# Designing a minibinder against a coral fibroblast growth factor

The target was a fibroblast growth factor from the coral family Pocilloporidae, possibly a single domain of the full protein.

Target sequence: MSELSVSYSRETRLKCRHGFYLKVTESRVEGTRDSEDRYATLTMESVKTAEVMLRGNASGNYIAMNAKGEMYSTNSPTRPECVFKEIFETKYNSYQSTLNPAWYLALTKQGEAKSGPKTKPGQRAVGFIAE

Starting minibinder, 75 residues: MLIFLVLGNELWARSPDGIFYRAYLPSEKKAKEAFKKMARSKDLEKHIKKYGLVPESFEAAPPEIQKAVKEVLSQ

Predicted starting complex, target first:
Amino acid sequence: MSELSVSYSRETRLKCRHGFYLKVTESRVEGTRDSEDRYATLTMESVKTAEVMLRGNASGNYIAMNAKGEMYSTNSPTRPECVFKEIFETKYNSYQSTLNPAWYLALTKQGEAKSGPKTKPGQRAVGFIAE
Amino acid sequence: MLIFLVLGNELWARSPDGIFYRAYLPSEKKAKEAFKKMARSKDLEKHIKKYGLVPESFEAAPPEIQKAVKEVLSQ
């Protein structure tokens, strides 16, 4: 019985429930309220079912989360640090670290990257709409 | 949206502007190996040359391929 495998790549922007778009510069991951910020345009690249990598189009860098739960920008993506499980909920998606399933990509109320250890499912900080 | 697919010994690709390609590989094992490389690099022009992908109509694809493409595009 032959098994079907699929891989895709699409452009998106991820708007956190706090009102910031996730952006990836050459030096860091952070949020922006500017919906036209060129660093907020991402390419979502599928790795396998429900697992994605997120690359900033302008920077060429990937979003990663290290073993301390710090979000960072890298031009040398490694697995599992750069691979996130996309979890679909009714209104919002969350992006769970494959390195540590307790940790999620998140932005604070101030638009800063939130440390993985401070994240929980259901927080506004971890909820995104893909636009 | 750039899409790569493999089913049996068939490799399929859809370019971002909607052109479909197919190649037949010598075996299912070879096709899966090729698919893994395509999924990591995502450089369509390189893969067209390397794996012998040729333009093909979407309607020529197996039903499973057609369904998967429609599902991905509807996300």

The site centred on the target's strand from S5 to R10, with loop residues S2, E3 and L4 before it and E45, S46 and R79 nearby. The binder's first strand paired with that strand: binder L2, F4 and V6 made backbone hydrogen bonds to target S9, S7 and S5, respectively.

Each step applied several substitutions to the running best, initially the starting design. All structures and outcomes here were computed predictions, and none was checked by experiment.

## Step 1: I3→Y/G8→H

Binder I3, in the first strand, grazed target V6, S7 and Y8, while binder G8, in the following loop, grazed target S2. Once I3→Y/G8→H was introduced, the binder was predicted to bind far more loosely.

No reliable bound arrangement emerged. Either ring may have crowded its surroundings, or the loop may have needed glycine's flexibility.

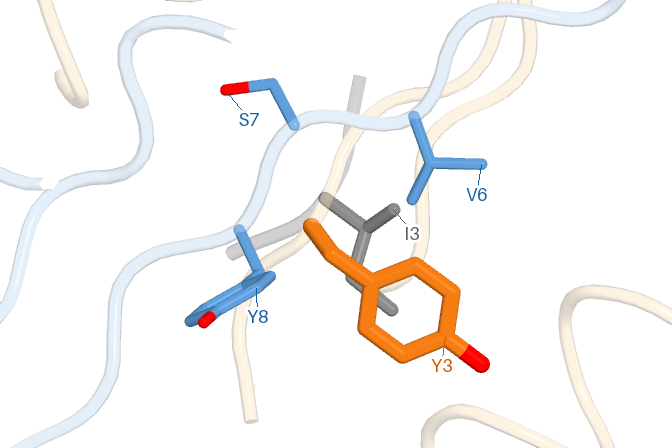
Binder I3→Y beside target V6, S7 and Y8, with the old side chain gray, the new one orange and target residues blue. Only one of the repeated predictions is pictured each time, with dashes for its possible hydrogen bonds; the discussion ignores those that don't recur across predictions.

## Step 2: V6→R/K42→F/V54→A

Binder V6 paired with and rested against target S5. In the binder's loops, K42 hydrogen-bonded to target S7 and lay against S9 and E45, while V54 had no lasting target contact. The variant's predicted affinity was higher, and it became the running best.

Binder R6 kept the backbone pairing and added hydrogen bonds to target S2, S5 and the E3 backbone. Binder F42 covered target S7, Y8, S9 and E45, although binder L5 lost its packing against target L4. Arginine's reach and phenylalanine's broad face could both suit this exposed strand, but their contributions were not separated.

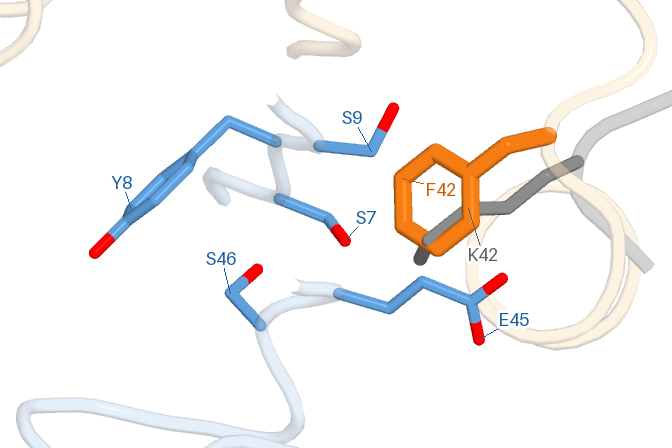
Binder K42→F beside target S7, Y8, S9, E45 and S46.

## Step 3: I3→V/L5→R

In the binder's first strand, I3 lightly touched target V6 through Y8, and L5 packed against target V6. The variant was modelled as a much looser binder than the running best.

It could not be placed confidently on the target. Arginine plausibly brought charge into a nonpolar contact, though shortening binder I3 may also have mattered.

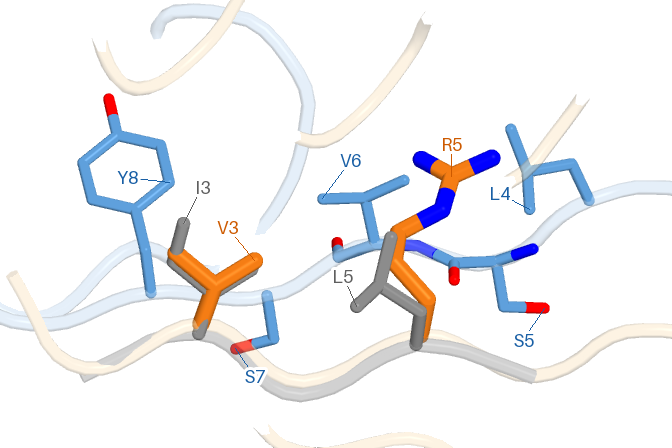
Binder I3→V/L5→R, overlaid on the earlier pose, with target L4 through Y8.

## Step 4: I3→E/F42→T

Binder I3 brushed the target strand, whereas binder F42 covered target S7 through S9 and E45. There was reason to expect that I3→E/F42→T made binding much weaker.

No dependable complex was found. Glutamate may have been costly to bury, and threonine offered much less packing surface than an aromatic ring.

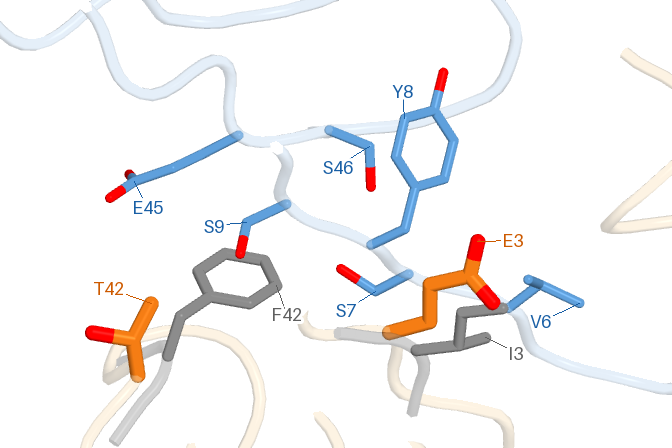
Binder I3→E/F42→T, overlaid on the earlier pose, with target V6 through S9, E45 and S46.

## Step 5: L5→M/F42→D

Binder L5 rested on target V6, and binder F42 spanned target S7 through S9 and E45. For the binder carrying L5→M/F42→D, predicted association was strongly disfavored relative to the running best.

Binder M5 still packed against target V6. Binder D42 formed a salt bridge with target R55 but sat near the negative target E45. Repulsion and the missing ring probably outweighed the new bridge, although methionine could have contributed.

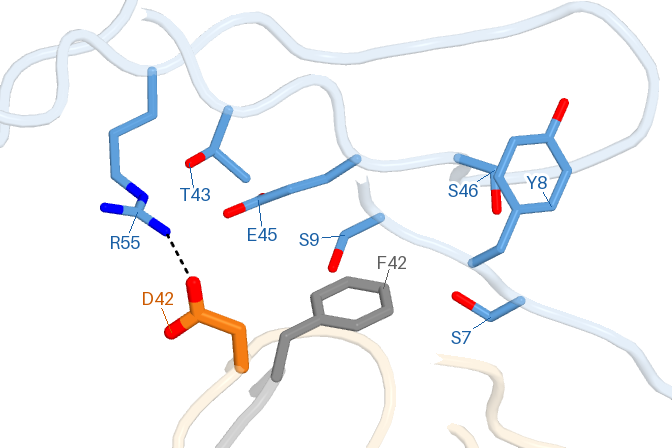
Binder F42→D with target S7 through S9, E45 and R55.

## Step 6: R6→V/D43→S

Binder R6 hydrogen-bonded to target S2, E3 and S5, while binder loop residue D43 made no steady contact. With these substitutions in place, the binder was predicted to bind about as before, and the running best was retained.

Binder V6 kept the backbone pairing and packed against target S5. Unless serine compensated, arginine's extra hydrogen bonds were apparently worth little, perhaps because water competes for exposed polar groups.

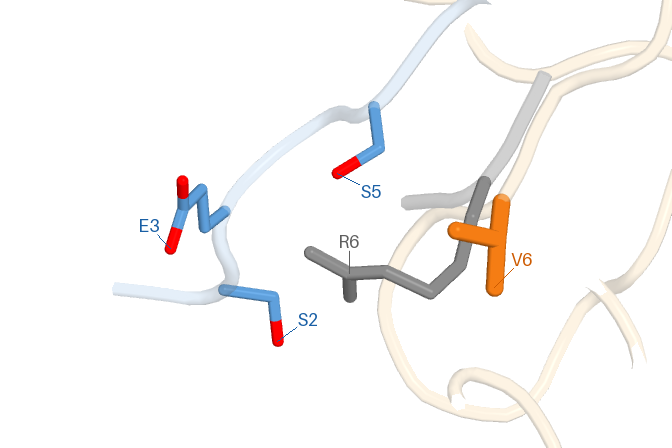
Binder R6→V beside target S2, E3 and S5.

## Step 7: R6→N/E28→L/A39→Y

Binder R6 bonded to target S2, E3 and S5. In the binder's first helix, E28 hydrogen-bonded to target S2, and A39 grazed target S7 and S46. The variant's computed affinity was lower than that of the running best.

Binder N6 kept only the backbone pairing, and binder L28 scarcely reached target S2. Binder Y39 packed against target S7 and V47, while binder F35 lost its packing on that serine. The tyrosine may thus have displaced an existing contact as polar bonds were lost elsewhere.

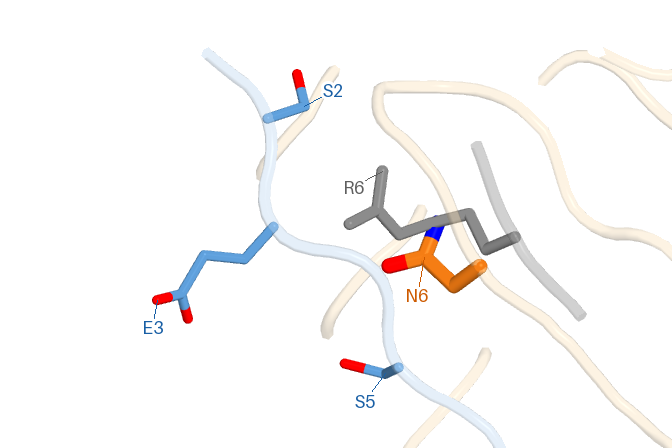
Binder R6→N beside target S2, E3 and S5.

## Step 8: M1→Y/F4→Q/E28→Y

Binder M1, at the chain's tip, lay against target Y8 and R10. Binder F4 paired with target S7, and binder E28 bonded to target S2. The prediction was for far looser binding than with the running best.

Without a trustworthy pose, contacts could not explain this. Removing the ring of binder F4 may have unsettled the pairing strand.

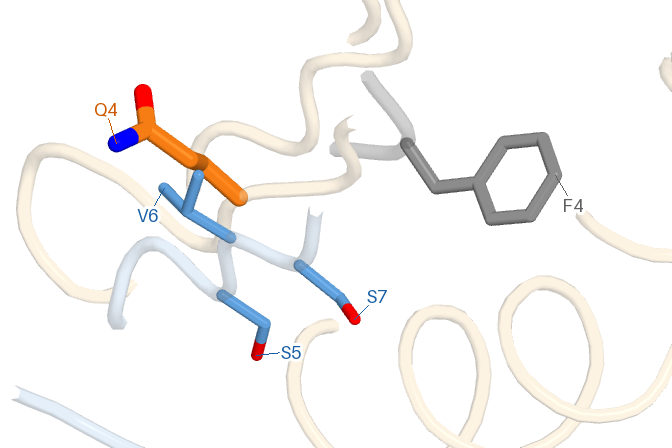
Binder F4→Q, overlaid on the earlier pose, with target S5, V6 and S7.

## Step 9: L2→N/F4→Y/A39→P

Binder L2 and F4 paired with target S9 and S7, and binder A39 skimmed target S7 and S46. These substitutions were expected to make binding weaker.

Both backbone pairings survived, and binder P39 made only glancing contacts, but binder F42 no longer packed against target S7, Y8 or S9. Proline, lacking a backbone hydrogen-bond donor, may have distorted the helix and shifted the following loop.

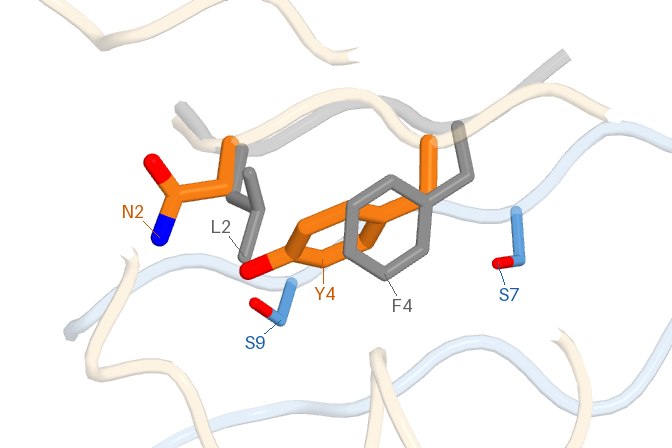
Binder L2→N/F4→Y beside target S7 and S9.

## Step 10: I3→H/E28→Q

Binder I3 brushed target V6 through Y8, and binder E28 bonded to target S2. For the binder carrying I3→H/E28→Q, modelled association was heavily disfavored.

As with the earlier variants at binder position 3, no convincing pose emerged. Isoleucine may have supported the strand's shape despite touching the target so lightly.

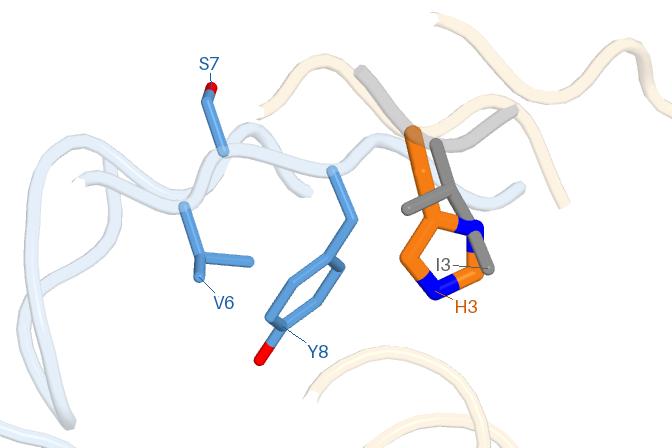
Binder I3→H beside target V6, S7 and Y8.

## Step 11: L7→F/E28→H/F35→Y

Binder strand residue L7 rested against target S2 and L4. From the binder's first helix, E28 bonded to target S2 and F35 covered target S5 through S7. Once substituted, the binder was predicted to hold the target about as before, so the running best stayed.

Binder F7 kept leucine's contacts, binder Y35 hydrogen-bonded to target S7 and the V6 and S7 backbone, and binder A68 gained packing on target L4. However, binder H28 only grazed target S2, and binder R6 lost a hydrogen bond to target S5. Gains and losses may have cancelled.

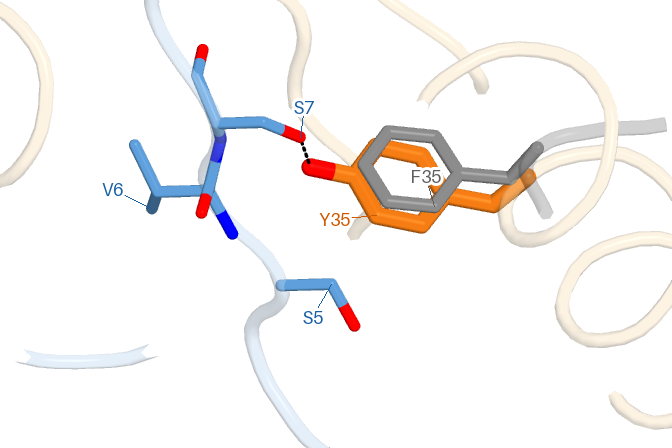
Binder F35→Y beside target S5, V6 and S7.

## Step 12: R14→L/R40→S/F42→K

Binder R14, in the second strand, had no stable target contact. Binder helix residue R40 sat near the likewise positive target R79, and binder F42 covered target S7 through S9 and E45. Affinity, as computed, was lower than that of the running best.

Neither binder L14 nor S40 engaged the target, and binder K42 packed only against target S9 and E45. Relieving a charge repulsion apparently did not offset the reduced packing, though effects on the fold remained possible.

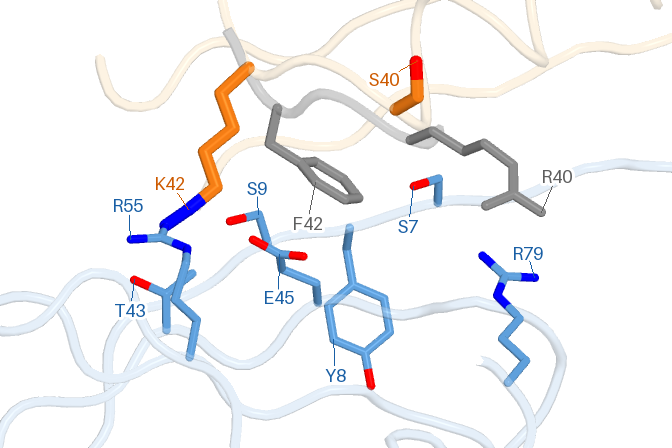
Binder R40→S/F42→K with target S7 through S9, E45 and R79.

## Step 13: L2→S/A39→M

Binder L2 paired with target S9, and binder A39 lightly touched target S7 and S46. The variant came out as a far looser binder in the prediction.

Binder S2 kept the pairing, binder M39 packed against target S7, and binder R40 no longer sat near target R79. These contacts did not explain the drop, but leucine may have been stabilizing the binder itself.

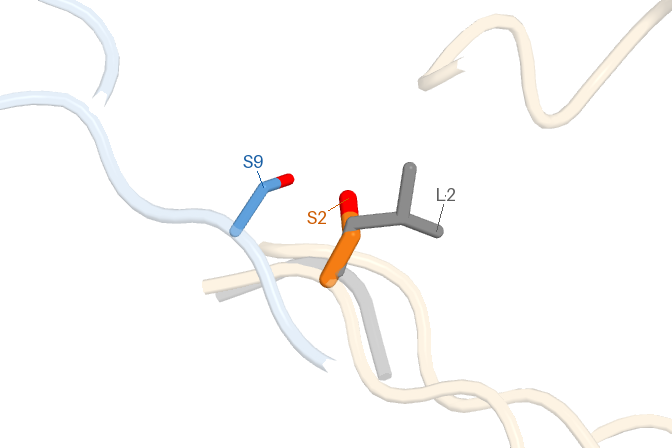
Binder L2→S beside target S9.

## Step 14: L5→S/V72→D

Binder L5 lay against target V6, and binder V72, in the third helix, against target Y8. There was reason to expect much weaker binding from L5→S/V72→D.

The binder found no reliable position. Both substitutions put strongly hydrated groups where nonpolar side chains had met the target, which probably removed favorable burial.

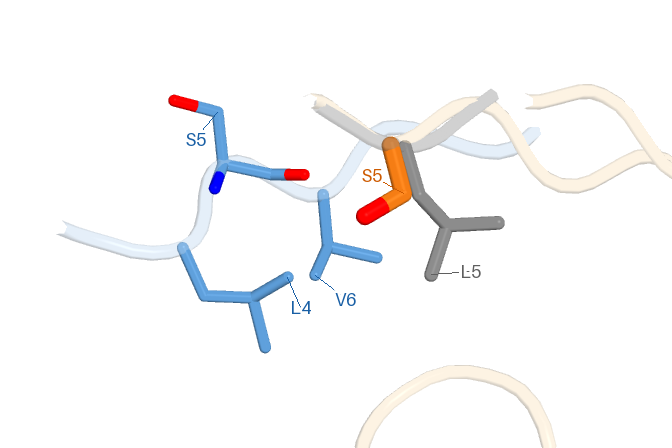
Binder L5→S, overlaid on the earlier pose, with target L4, S5 and V6.

## Step 15: F35→H/A68→G

Binder F35 covered target S5 through S7, while binder A68, in the third helix, grazed target L4 and V6. For the binder carrying F35→H/A68→G, predicted association was favored, and it became the running best.

Binder H35 kept the packing on target S5 and V6 and hydrogen-bonded to target S7. Binder G68 only brushed target L4, against which binder L5 packed again. A polar ring may suit this serine-rich surface, and glycine may have allowed a closer fit, but neither was tested alone.

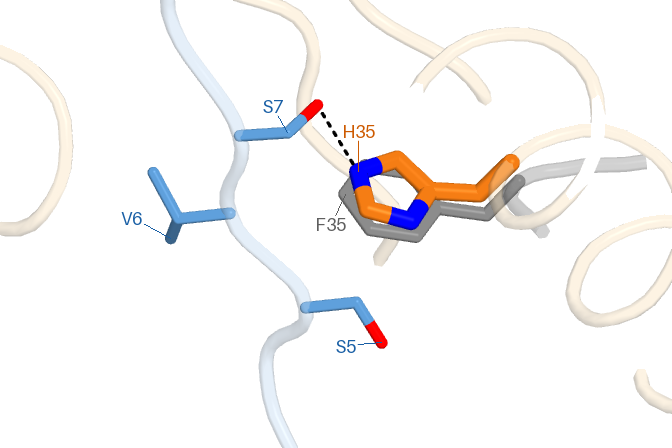
Binder F35→H beside target S5, V6 and S7.

## Step 16: R6→Q/E10→Q/H35→F

Binder R6 bonded to target S2, E3 and S5, and binder H35 to target S7. Binder E10, in the second strand, had no persistent target contact. The variant's modelled affinity fell below that of the running best.

Binder Q6 bonded only to target S5, binder F35 packed without histidine's hydrogen bond, and binder G8 and E28 lost their bonds to target S2. The thinner polar network was a plausible cause.

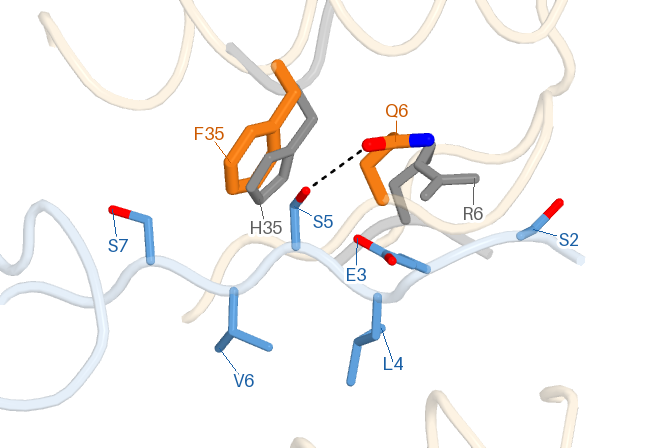
Binder R6→Q/H35→F with target S2 through S7.

## Step 17: L5→A/H35→W/F42→R

Binder L5 packed against target L4 and V6, binder H35 engaged target S5 through S7, and binder F42 covered target S7 through S9 and E45. The computed outcome was much looser binding than with the running best.

Binder A5 merely skimmed target S5 and V6, and binder R42 hardly reached target S9. Binder W35 packed along the strand without the hydrogen bond. Weakening several anchors together probably accounted for the loss.

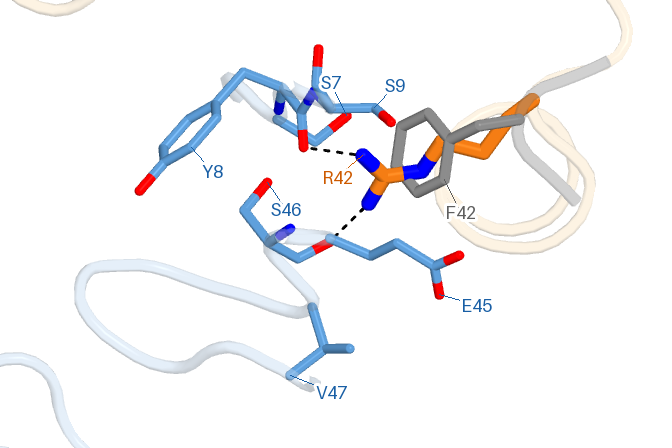
Binder F42→R with target S7 through S9 and E45 through V47.

## Step 18: I3→E/R6→K/E64→W

Binder I3 grazed target V6 through Y8, binder R6 bonded to target S2, E3 and S5, and binder E64, in the third helix, brushed target L4. Together, the substitutions were expected to weaken binding greatly.

No credible complex remained to inspect. The result matched every other replacement of binder I3, though lysine or tryptophan could have shared the blame.

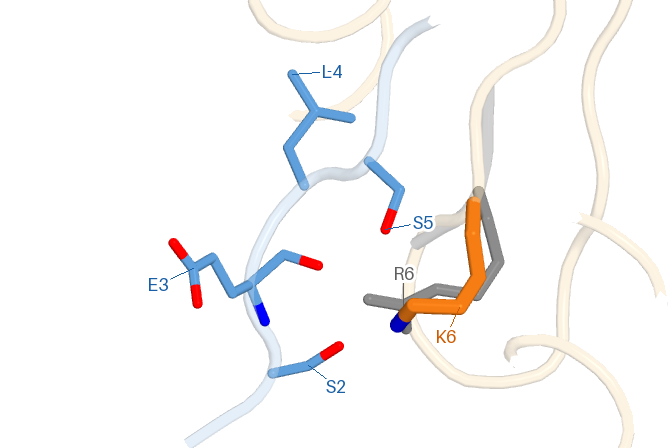
Binder R6→K, overlaid on the earlier pose, with target S2 through S5.

## The overall best and what the target wanted

The overall best came from step 15 and carried V6→R/F35→H/K42→F/V54→A/A68→G. It was predicted to bind far better than the starting design, with moderate confidence in its interface.

Final sequence: MLIFLRLGNELWARSPDGIFYRAYLPSEKKAKEAHKKMARSFDLEKHIKKYGLAPESFEAAPPEIQKGVKEVLSQ

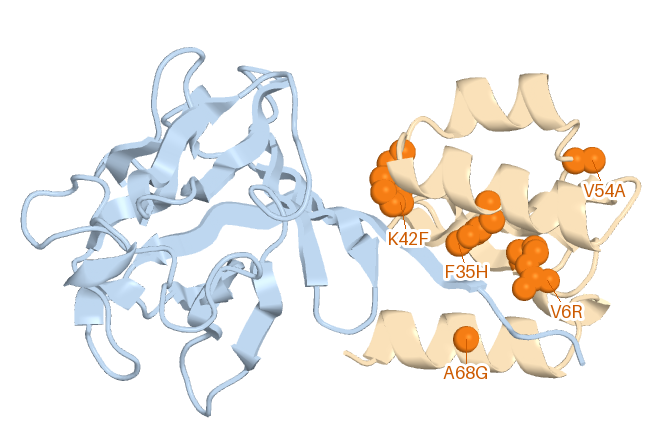
The final complex, with the target pale blue, the binder pale orange and side chains differing from the start shown as orange spheres.

The predictions favored a binder strand paired through positions 2, 4 and 6 with target S9, S7 and S5, keeping hydrophobic side chains at binder L2, I3, F4 and L5. Binder position 6 accepted either arginine or valine.

Around that strand, they favored a nonpolar aromatic ring at binder position 42, over target S7 through S9 and E45, and a compact hydrogen-bonding ring at binder position 35, in company with G68. Binder M1, V72 and Q75 surrounded target Y8, binder L5 and L7 covered target L4, and binder G8 and E28 bonded to target S2.

They disfavored variants that replaced binder I3 or L5, made binder positions 2 or 4 more polar, put bulk or proline at binder position 39, or put a charged or small polar residue at binder position 42. Because substitutions always came in groups, each of these preferences remained an inference.